# A nanobody against ribosomal protein uL22

The target is uL22, a protein of the large ribosomal subunit, here from the Bacteroidota/Chlorobiota group. The site is a mostly helical surface with an adjoining loop, mixing hydrophobic and charged side chains.

Target sequence: MQARAVRRHIRSSPLKMRRVINLVRDRSVPEAVAILDYMPQKVTGVVEKTIRSAVYNLMDQHDERFDEGALKLKEIRADEGPTFQRHQARARGRAAPIRKRTTHLKVVVAVEEEAPEEAAA

Starting nanobody (VHH): QVQLQESGGGLVQAGGSLRLSCATSTHSVLIYGMAWFRQAPGKEREFVAVLIWKDGSTDYANSVKNRFTISRDNAKNTVYLQMNSLKPEDTAVYYCAALYPPSDYRDPENYRNWGQGTQVTVSS

A model of the two together, with the target as the first chain:
């Protein structure tokens, strides 16, 4: 039982996003949310909200109840999105391009099941 | 999903008061807020009140504003709905529900974790 949430065009670099998601990559979902709640950064707020959306999608797509302590981050990754270019005047009188990187964040949550019983198996 | 259990419902005369409780089976950091909804026979579930965990903010349906108060205890495992000045039109099954995403809390379609409900009956 799993679900995903994707958030595109986040105004933060993939490098900055990866530093945050690496702190929670090997944690359960409740642990990840608790860690992110302690970090008052814009990027951590976006990650936390995306995780919560994946949990809601799991609940929306499945009628079966689950133990929240059994929720795992099956996948959390930051992919490079489009880079936007802005120009900002500099002290030397000539505008220079400023690159604004973006990130696509993908989160997959799953209920950890060690040996699900399947009729075909 | 934590289990939600409402209690405190019953029969009360118009003008009376009741306090509903919604106990969660355990603490959950995944819950963004808790809400109360109600459903009268033959009607759709309607929003009553919400409490948002992060900032403690509350909101109420216009029909209950200034009569109902949502709160939680310091242990954070129980949410209350204090219902004062009850009217016969408040008669319904009252449900608590847990909101996981930061979304439109007035829409019952944004909830997937509901309690079993508790009956409130207000006699005239």
């Amino acid at each position: 039982m799993q679900a995903r949430a994707v958030r595109r065009h986040i105004r933060s670099s993939p490098l900055k996003m990866r530093r945050v998601i690496n702190l929670v990559r090997d944690r359960s979902v409740p642990e990840a949310v608790a860690i992110l709640d302690y970090m008052p950064q814009k990027v951590t707020g976006v990650v936390e909200k995306t995780i919560r959306s994946a949990v809601y999608n799991l609940m929306d797509q499945h009628d079966e109840r689950f133990d929240e302590g059994a929720l795992k981050l099956k996948e959390i990754r930051a992919d490079e999105g489009p880079t936007f270019q802005r120009h900002q005047a500099r002290a030397r009188g000539r505008a220079a391009p400023i690159r604004k990187r973006t990130t696509h964040l993908k989160v997959v949550v799953a209920v950890e099941e060690e040996a699900p019983e399947e009729a075909a198996a | 999903q934590v289990q939600l259990q409402e209690s405190g419902g019953g029969l009360v005369q118009a003008g009376g008061s009741l306090r509903l409780s919604c106990a969660t089976s355990t603490h959950s950091v995944l819950i963004y807020g808790m809400a109360w909804f109600r459903q009268a026979p033959g009607k759709e579930r309607e929003f009553v009140a919400v409490l948002i965990w992060k900032d403690g903010s509350t909101d109420y349906a216009n029909s209950v504003k200034n009569r109902f108060t949502i709160s939680r205890d310091n242990a954070k495992n129980t949410v209350y709905l204090q219902m004062n000045s009850l009217k016969p039109e408040d008669t319904a099954v009252y449900y608590c529900a847990a909101l996981y995403p930061p979304s439109d809390y007035r829409d019952p379609e944004n909830y997937r974790n509901w309690g079993q409900g508790t009956q409130v009956t207000v006699s005239s």

All structures here, and the effect of every replacement, are computed rather than measured. Numbering is sequential along each chain, without an antibody scheme. Each trial changes the parent, the best design so far, and its replacements carry forward only if predicted binding improves.

## CDR1 and CDR3 around the target's Arg52

Q: Does changing leucine 30 to phenylalanine and tyrosine 111 to phenylalanine damage the interface?

A: Yes, predicted binding suffers greatly. The binder's Leu30 rests against the target's Val29, Val33 and Glu68, while its Tyr111 only grazes target Tyr56. The variant cannot be placed reliably. A rigid ring may fit poorly where leucine sits, but neither replacement is tested alone.

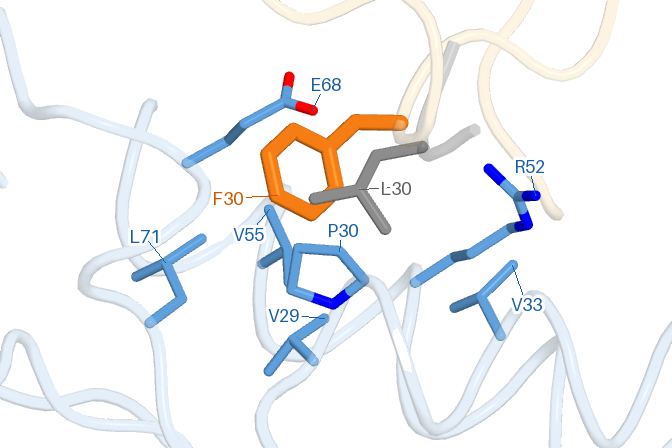
Leucine 30 to phenylalanine, with the old side chain gray, the new one orange, and target residues including Val29, Val33 and Glu68 blue. Here and below, any dashes link polar atoms that lie close in one sampled model; the text counts only contacts that most of the models share.

Q: How do proline 101 to tyrosine and asparagine 110 to isoleucine change binding?

A: They boost predicted binding greatly, and the variant becomes the parent. Pro101 touches target Tyr56, whereas Tyr101 lies against target Lys49, Arg52 and Ser53, its ring plausibly covering the long lysine and arginine stems. Position 110 stays peripheral. Among hydrogen bonds involving backbone, binder Tyr100 gains one to target Arg52, and binder Glu109 loses one to target Tyr56.

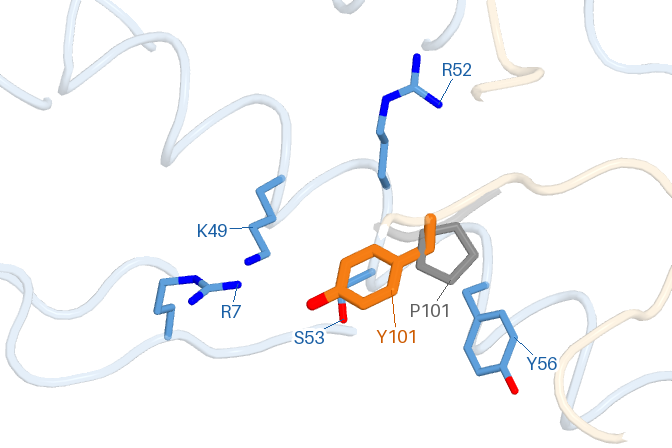
Proline 101 to tyrosine, with target Lys49, Arg52, Ser53 and Tyr56.

Q: Would a variant with leucine 30 to tyrosine and isoleucine 31 to valine be preferred over the parent?

A: No, the parent is predicted to bind far better. Its Leu30 nestles among target Val29, Pro30, Val33 and Glu68, and its Ile31 only brushes target Arg52. No dependable complex emerges for the variant, again suggesting that position 30 accommodates rings poorly.

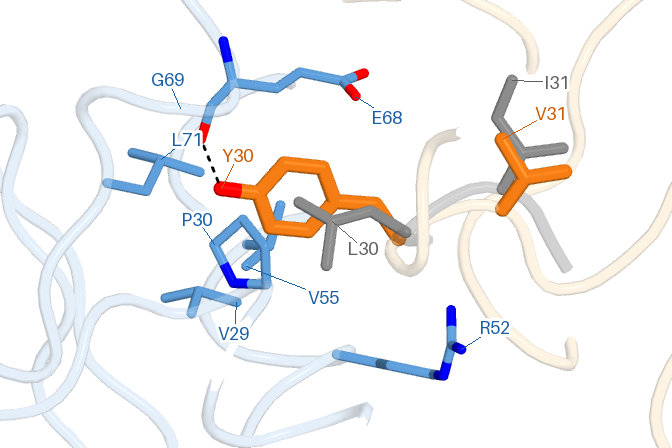
Leucine 30 to tyrosine and isoleucine 31 to valine, with target Val29, Pro30, Arg52 and Glu68.

Q: Is binding better after leucine 30 to methionine and tyrosine 101 to tryptophan, or not?

A: It is predicted to be much worse. Met30 keeps leucine's partners, but Trp101 trades target Lys49 and Ser53 for Tyr56 and Met59. The binder's first two residues also lose contacts with target Met59, Arg65 and Glu68. The larger ring may shift how the binder sits.

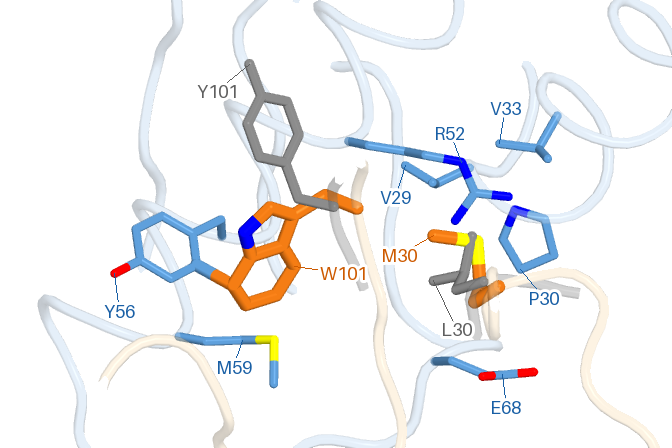
Leucine 30 to methionine and tyrosine 101 to tryptophan, with target Val33, Arg52, Tyr56 and Met59.

Q: What is the likely effect of tyrosine 100 to histidine with tyrosine 101 to asparagine?

A: A large loss in predicted binding. The parent's Tyr100 leans on target Met59 and hydrogen-bonds to target Glu68, while its Tyr101 covers the helix around target Arg52. Smaller polar side chains probably cannot supply that surface, though the variant's position is too uncertain to tell.

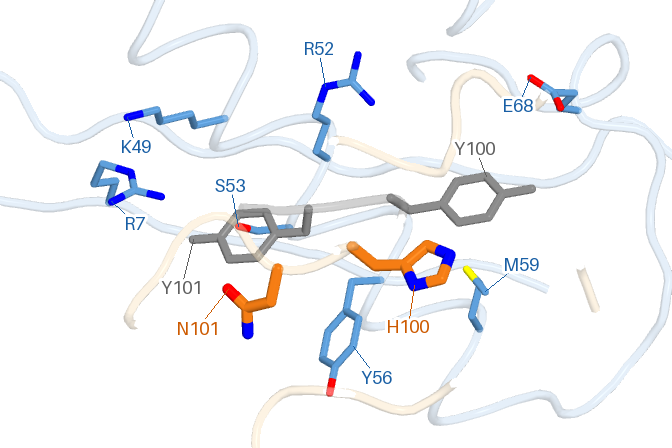
Tyrosine 100 to histidine and tyrosine 101 to asparagine, with target Lys49, Arg52, Met59 and Glu68.

Q: Do valine 29 to serine and tyrosine 32 to asparagine harm the interface?

A: Yes, binding is expected to suffer badly. Binder Ser29 hydrogen-bonds to the backbone of target Pro30, and binder Asn32 to target Arg52. However, valine's packing against target Val33 and Ala34 disappears, as does the backbone hydrogen bond from binder Tyr100 to Arg52. The new polar contacts apparently do not repay such losses.

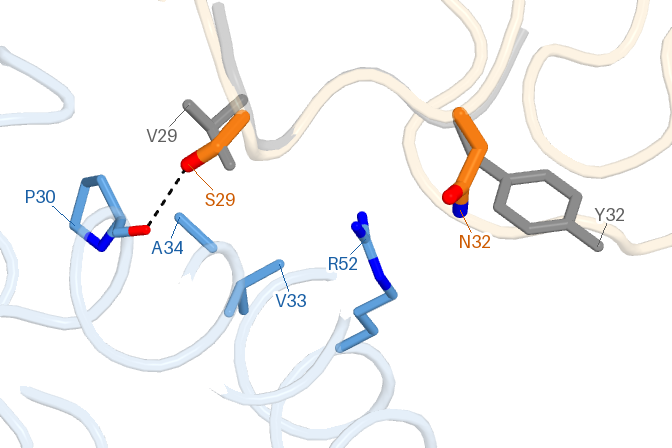
Valine 29 to serine and tyrosine 32 to asparagine, with target Pro30, Val33, Ala34 and Arg52.

## CDR3 and the surface around the target's Tyr56

Q: What do isoleucine 31 to arginine and arginine 112 to glycine do to binding?

A: They erode predicted binding severely. The parent's Arg112 contacts target Met59 and forms a salt bridge with target Asp60, and the variant finds no trustworthy placement. Glycine removes that side chain and may loosen the loop, while Arg31 could repel the target's Arg52.

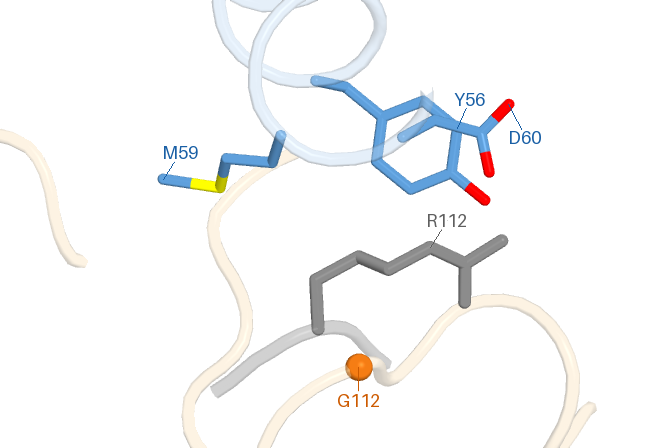
Arginine 112 to glycine, with target Tyr56, Met59 and Asp60.

Q: Would tyrosine 101 to phenylalanine with isoleucine 110 to threonine be preferred over the parent?

A: No, the parent is modelled as binding better. Phe101 still meets target Lys49, Arg52 and Ser53, and Thr110 skims target Tyr56 just as isoleucine does. The contacts do not explain the loss.

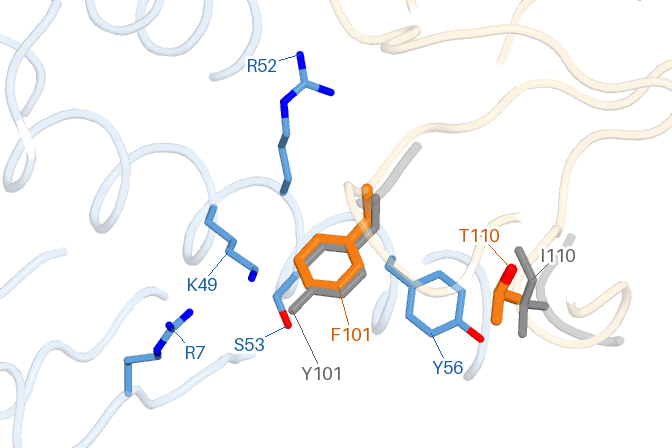
Tyrosine 101 to phenylalanine and isoleucine 110 to threonine, with target Lys49, Arg52, Ser53 and Tyr56.

Q: Is binding better after tyrosine 105 to threonine and arginine 112 to leucine?

A: Yes, predicted binding is better, and both replacements join the parent. Leu112 gives up the salt bridge but packs against target Tyr56 as well as Met59 and Asp60. Tyr56 also gains contact with binder Tyr101 and a hydrogen bond to the backbone of binder Glu109. Position 105 has no stable contact either way, so hydrophobic packing at 112 is the likelier cause.

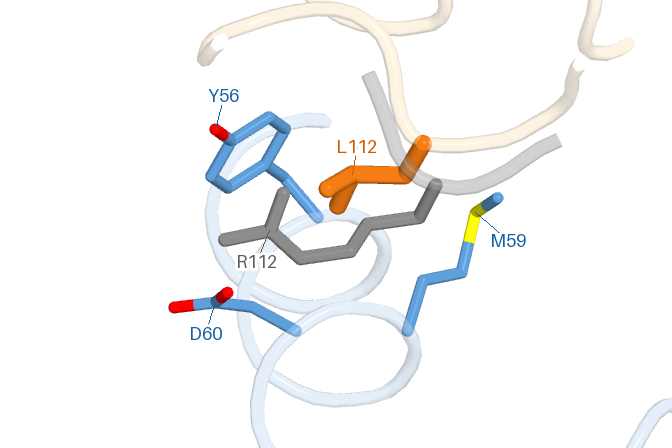
Arginine 112 to leucine, with target Tyr56, Met59 and Asp60.

Q: What is the likely effect of isoleucine 110 to methionine with asparagine 113 to tryptophan?

A: A steep drop in computed binding. The parent's Ile110 hardly reaches the target, but its Asn113 hydrogen-bonds to target Arg65. Bulky tryptophan may disrupt that polar contact, although there is no reliable model of the new complex.

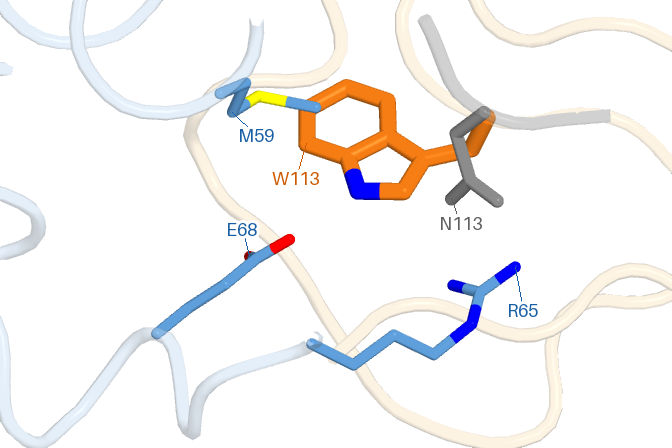
Asparagine 113 to tryptophan, laid onto the parent's pose, with target Met59, Arg65 and Glu68.

Q: Do tryptophan 53 to histidine and glutamate 109 to serine damage the interface?

A: No, predicted binding benefits, and this variant becomes the parent. Binder position 53 makes no lasting contact before or after, and Ser109 loses the backbone hydrogen bond to target Tyr56. The backbone of binder Val29 gains one to target Arg52, but contacts at the replaced positions leave the improvement unexplained.

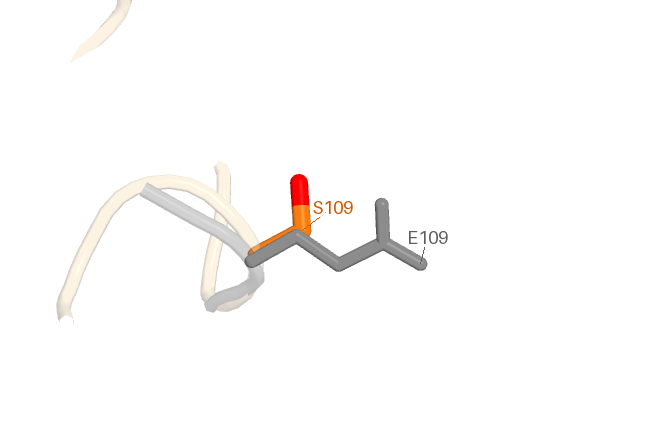
Glutamate 109 to serine, with no target residue near enough to draw.

Q: How do tyrosine 101 to isoleucine and leucine 112 to tyrosine change binding?

A: They weaken predicted binding. Ile101 keeps target Arg52 and Tyr56 but loses Lys49 and Ser53. Tyr112 retains leucine's partners and adds a hydrogen bond to target Asp60. The reduced coverage at 101 may outweigh that bond.

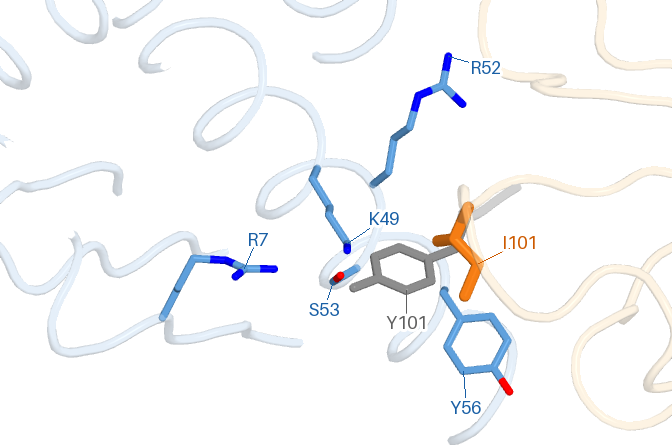
Tyrosine 101 to isoleucine, with target Lys49, Arg52, Ser53 and Tyr56.

## The binder's Tyr32 and the target helix

Q: Would a variant with tyrosine 32 to arginine and leucine 112 to threonine be favored over the parent?

A: No, the parent is expected to bind far better. Its Tyr32 lies against target Arg52, where another arginine could be repelled, and threonine offers less hydrophobic surface than leucine to target Tyr56 and Met59. Both explanations are tentative, since the variant has no convincing bound arrangement.

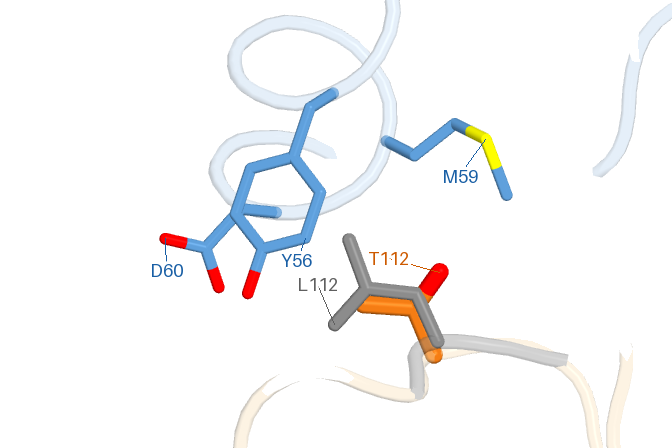
Leucine 112 to threonine, laid onto the parent's pose, with target Tyr56, Met59 and Asp60.

Q: Is binding better after tyrosine 32 to glutamine and tyrosine 101 to proline, or not?

A: It is predicted to be worse. Gln32 still touches target Arg52, but the restored Pro101 only grazes target Tyr56. Binder Tyr100 also loses its backbone hydrogen bond to Arg52, which suggests that Tyr101 helps position its neighbor.

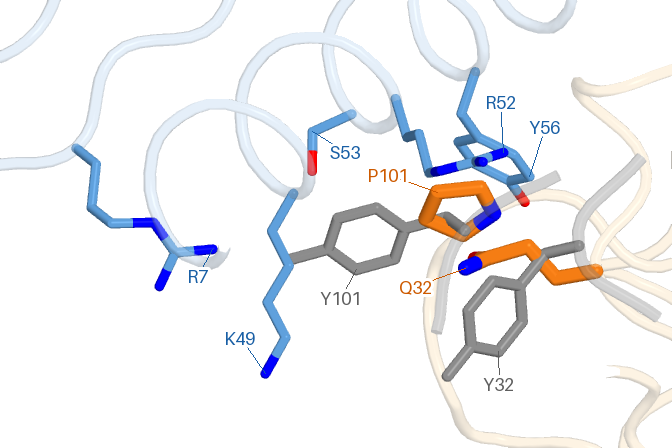
Tyrosine 101 to proline and tyrosine 32 to glutamine, with target Lys49, Arg52, Ser53 and Tyr56.

Q: What is the likely effect of isoleucine 31 to leucine with tyrosine 32 to glutamate?

A: A large loss in modelled binding. Glu32 forms a salt bridge with target Arg52, while Leu31 has no consistent contact. Binder Tyr100 again loses its bond to Arg52, and binder Val29 leaves target Ala34. Pairing charges here may disturb more than it adds.

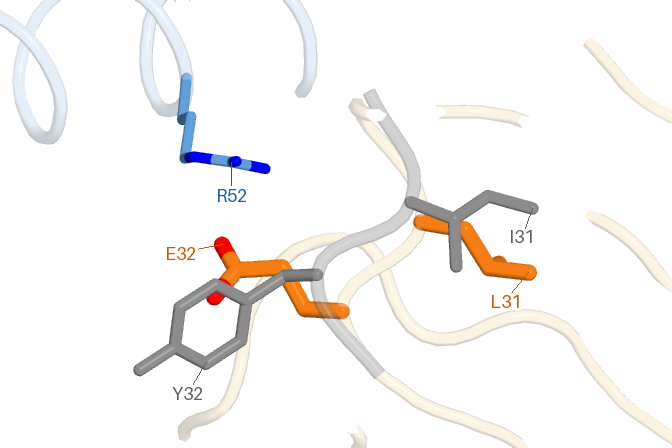
Tyrosine 32 to glutamate and isoleucine 31 to leucine, with target Arg52.

## The interface as a whole

The best design comes from the eleventh trial and is predicted to bind far better than the start. It carries His53, Tyr101, Thr105, Ser109, Ile110 and Leu112.

Final sequence: QVQLQESGGGLVQAGGSLRLSCATSTHSVLIYGMAWFRQAPGKEREFVAVLIHKDGSTDYANSVKNRFTISRDNAKNTVYLQMNSLKPEDTAVYYCAALYYPSDTRDPSIYLNWGQGTQVTVSS

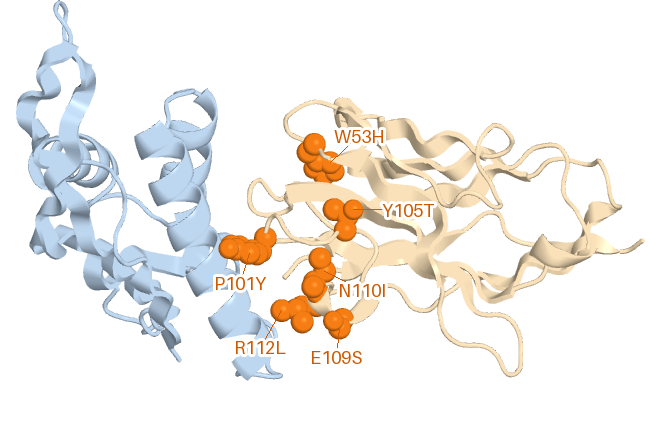
The final complex, with the target pale blue, the binder pale orange and side chains that differ from the start as orange spheres.

Because every trial pairs two replacements, preferences at single positions remain inferences. In CDR1, the predictions favor the aliphatic Val29 and Leu30 against the target's hydrophobic patch around Pro30, with Tyr32 against target Arg52. In CDR3, they favor Tyr100 and Tyr101 along the target helix from Lys49 to Met59, hydrophobic Leu112 beside target Tyr56, and small, polar Asn113 at target Arg65. The binder's Gln1, Val2, Ser28 and Pro102 also make contacts but are untested.

The predictions disfavor designs with rings or methionine at binder position 30, substitutes for tyrosine at 32, 100 or 101, glycine or threonine at 112, or tryptophan at 113. They also weigh against adding a hydrogen bond or salt bridge at the expense of existing packing.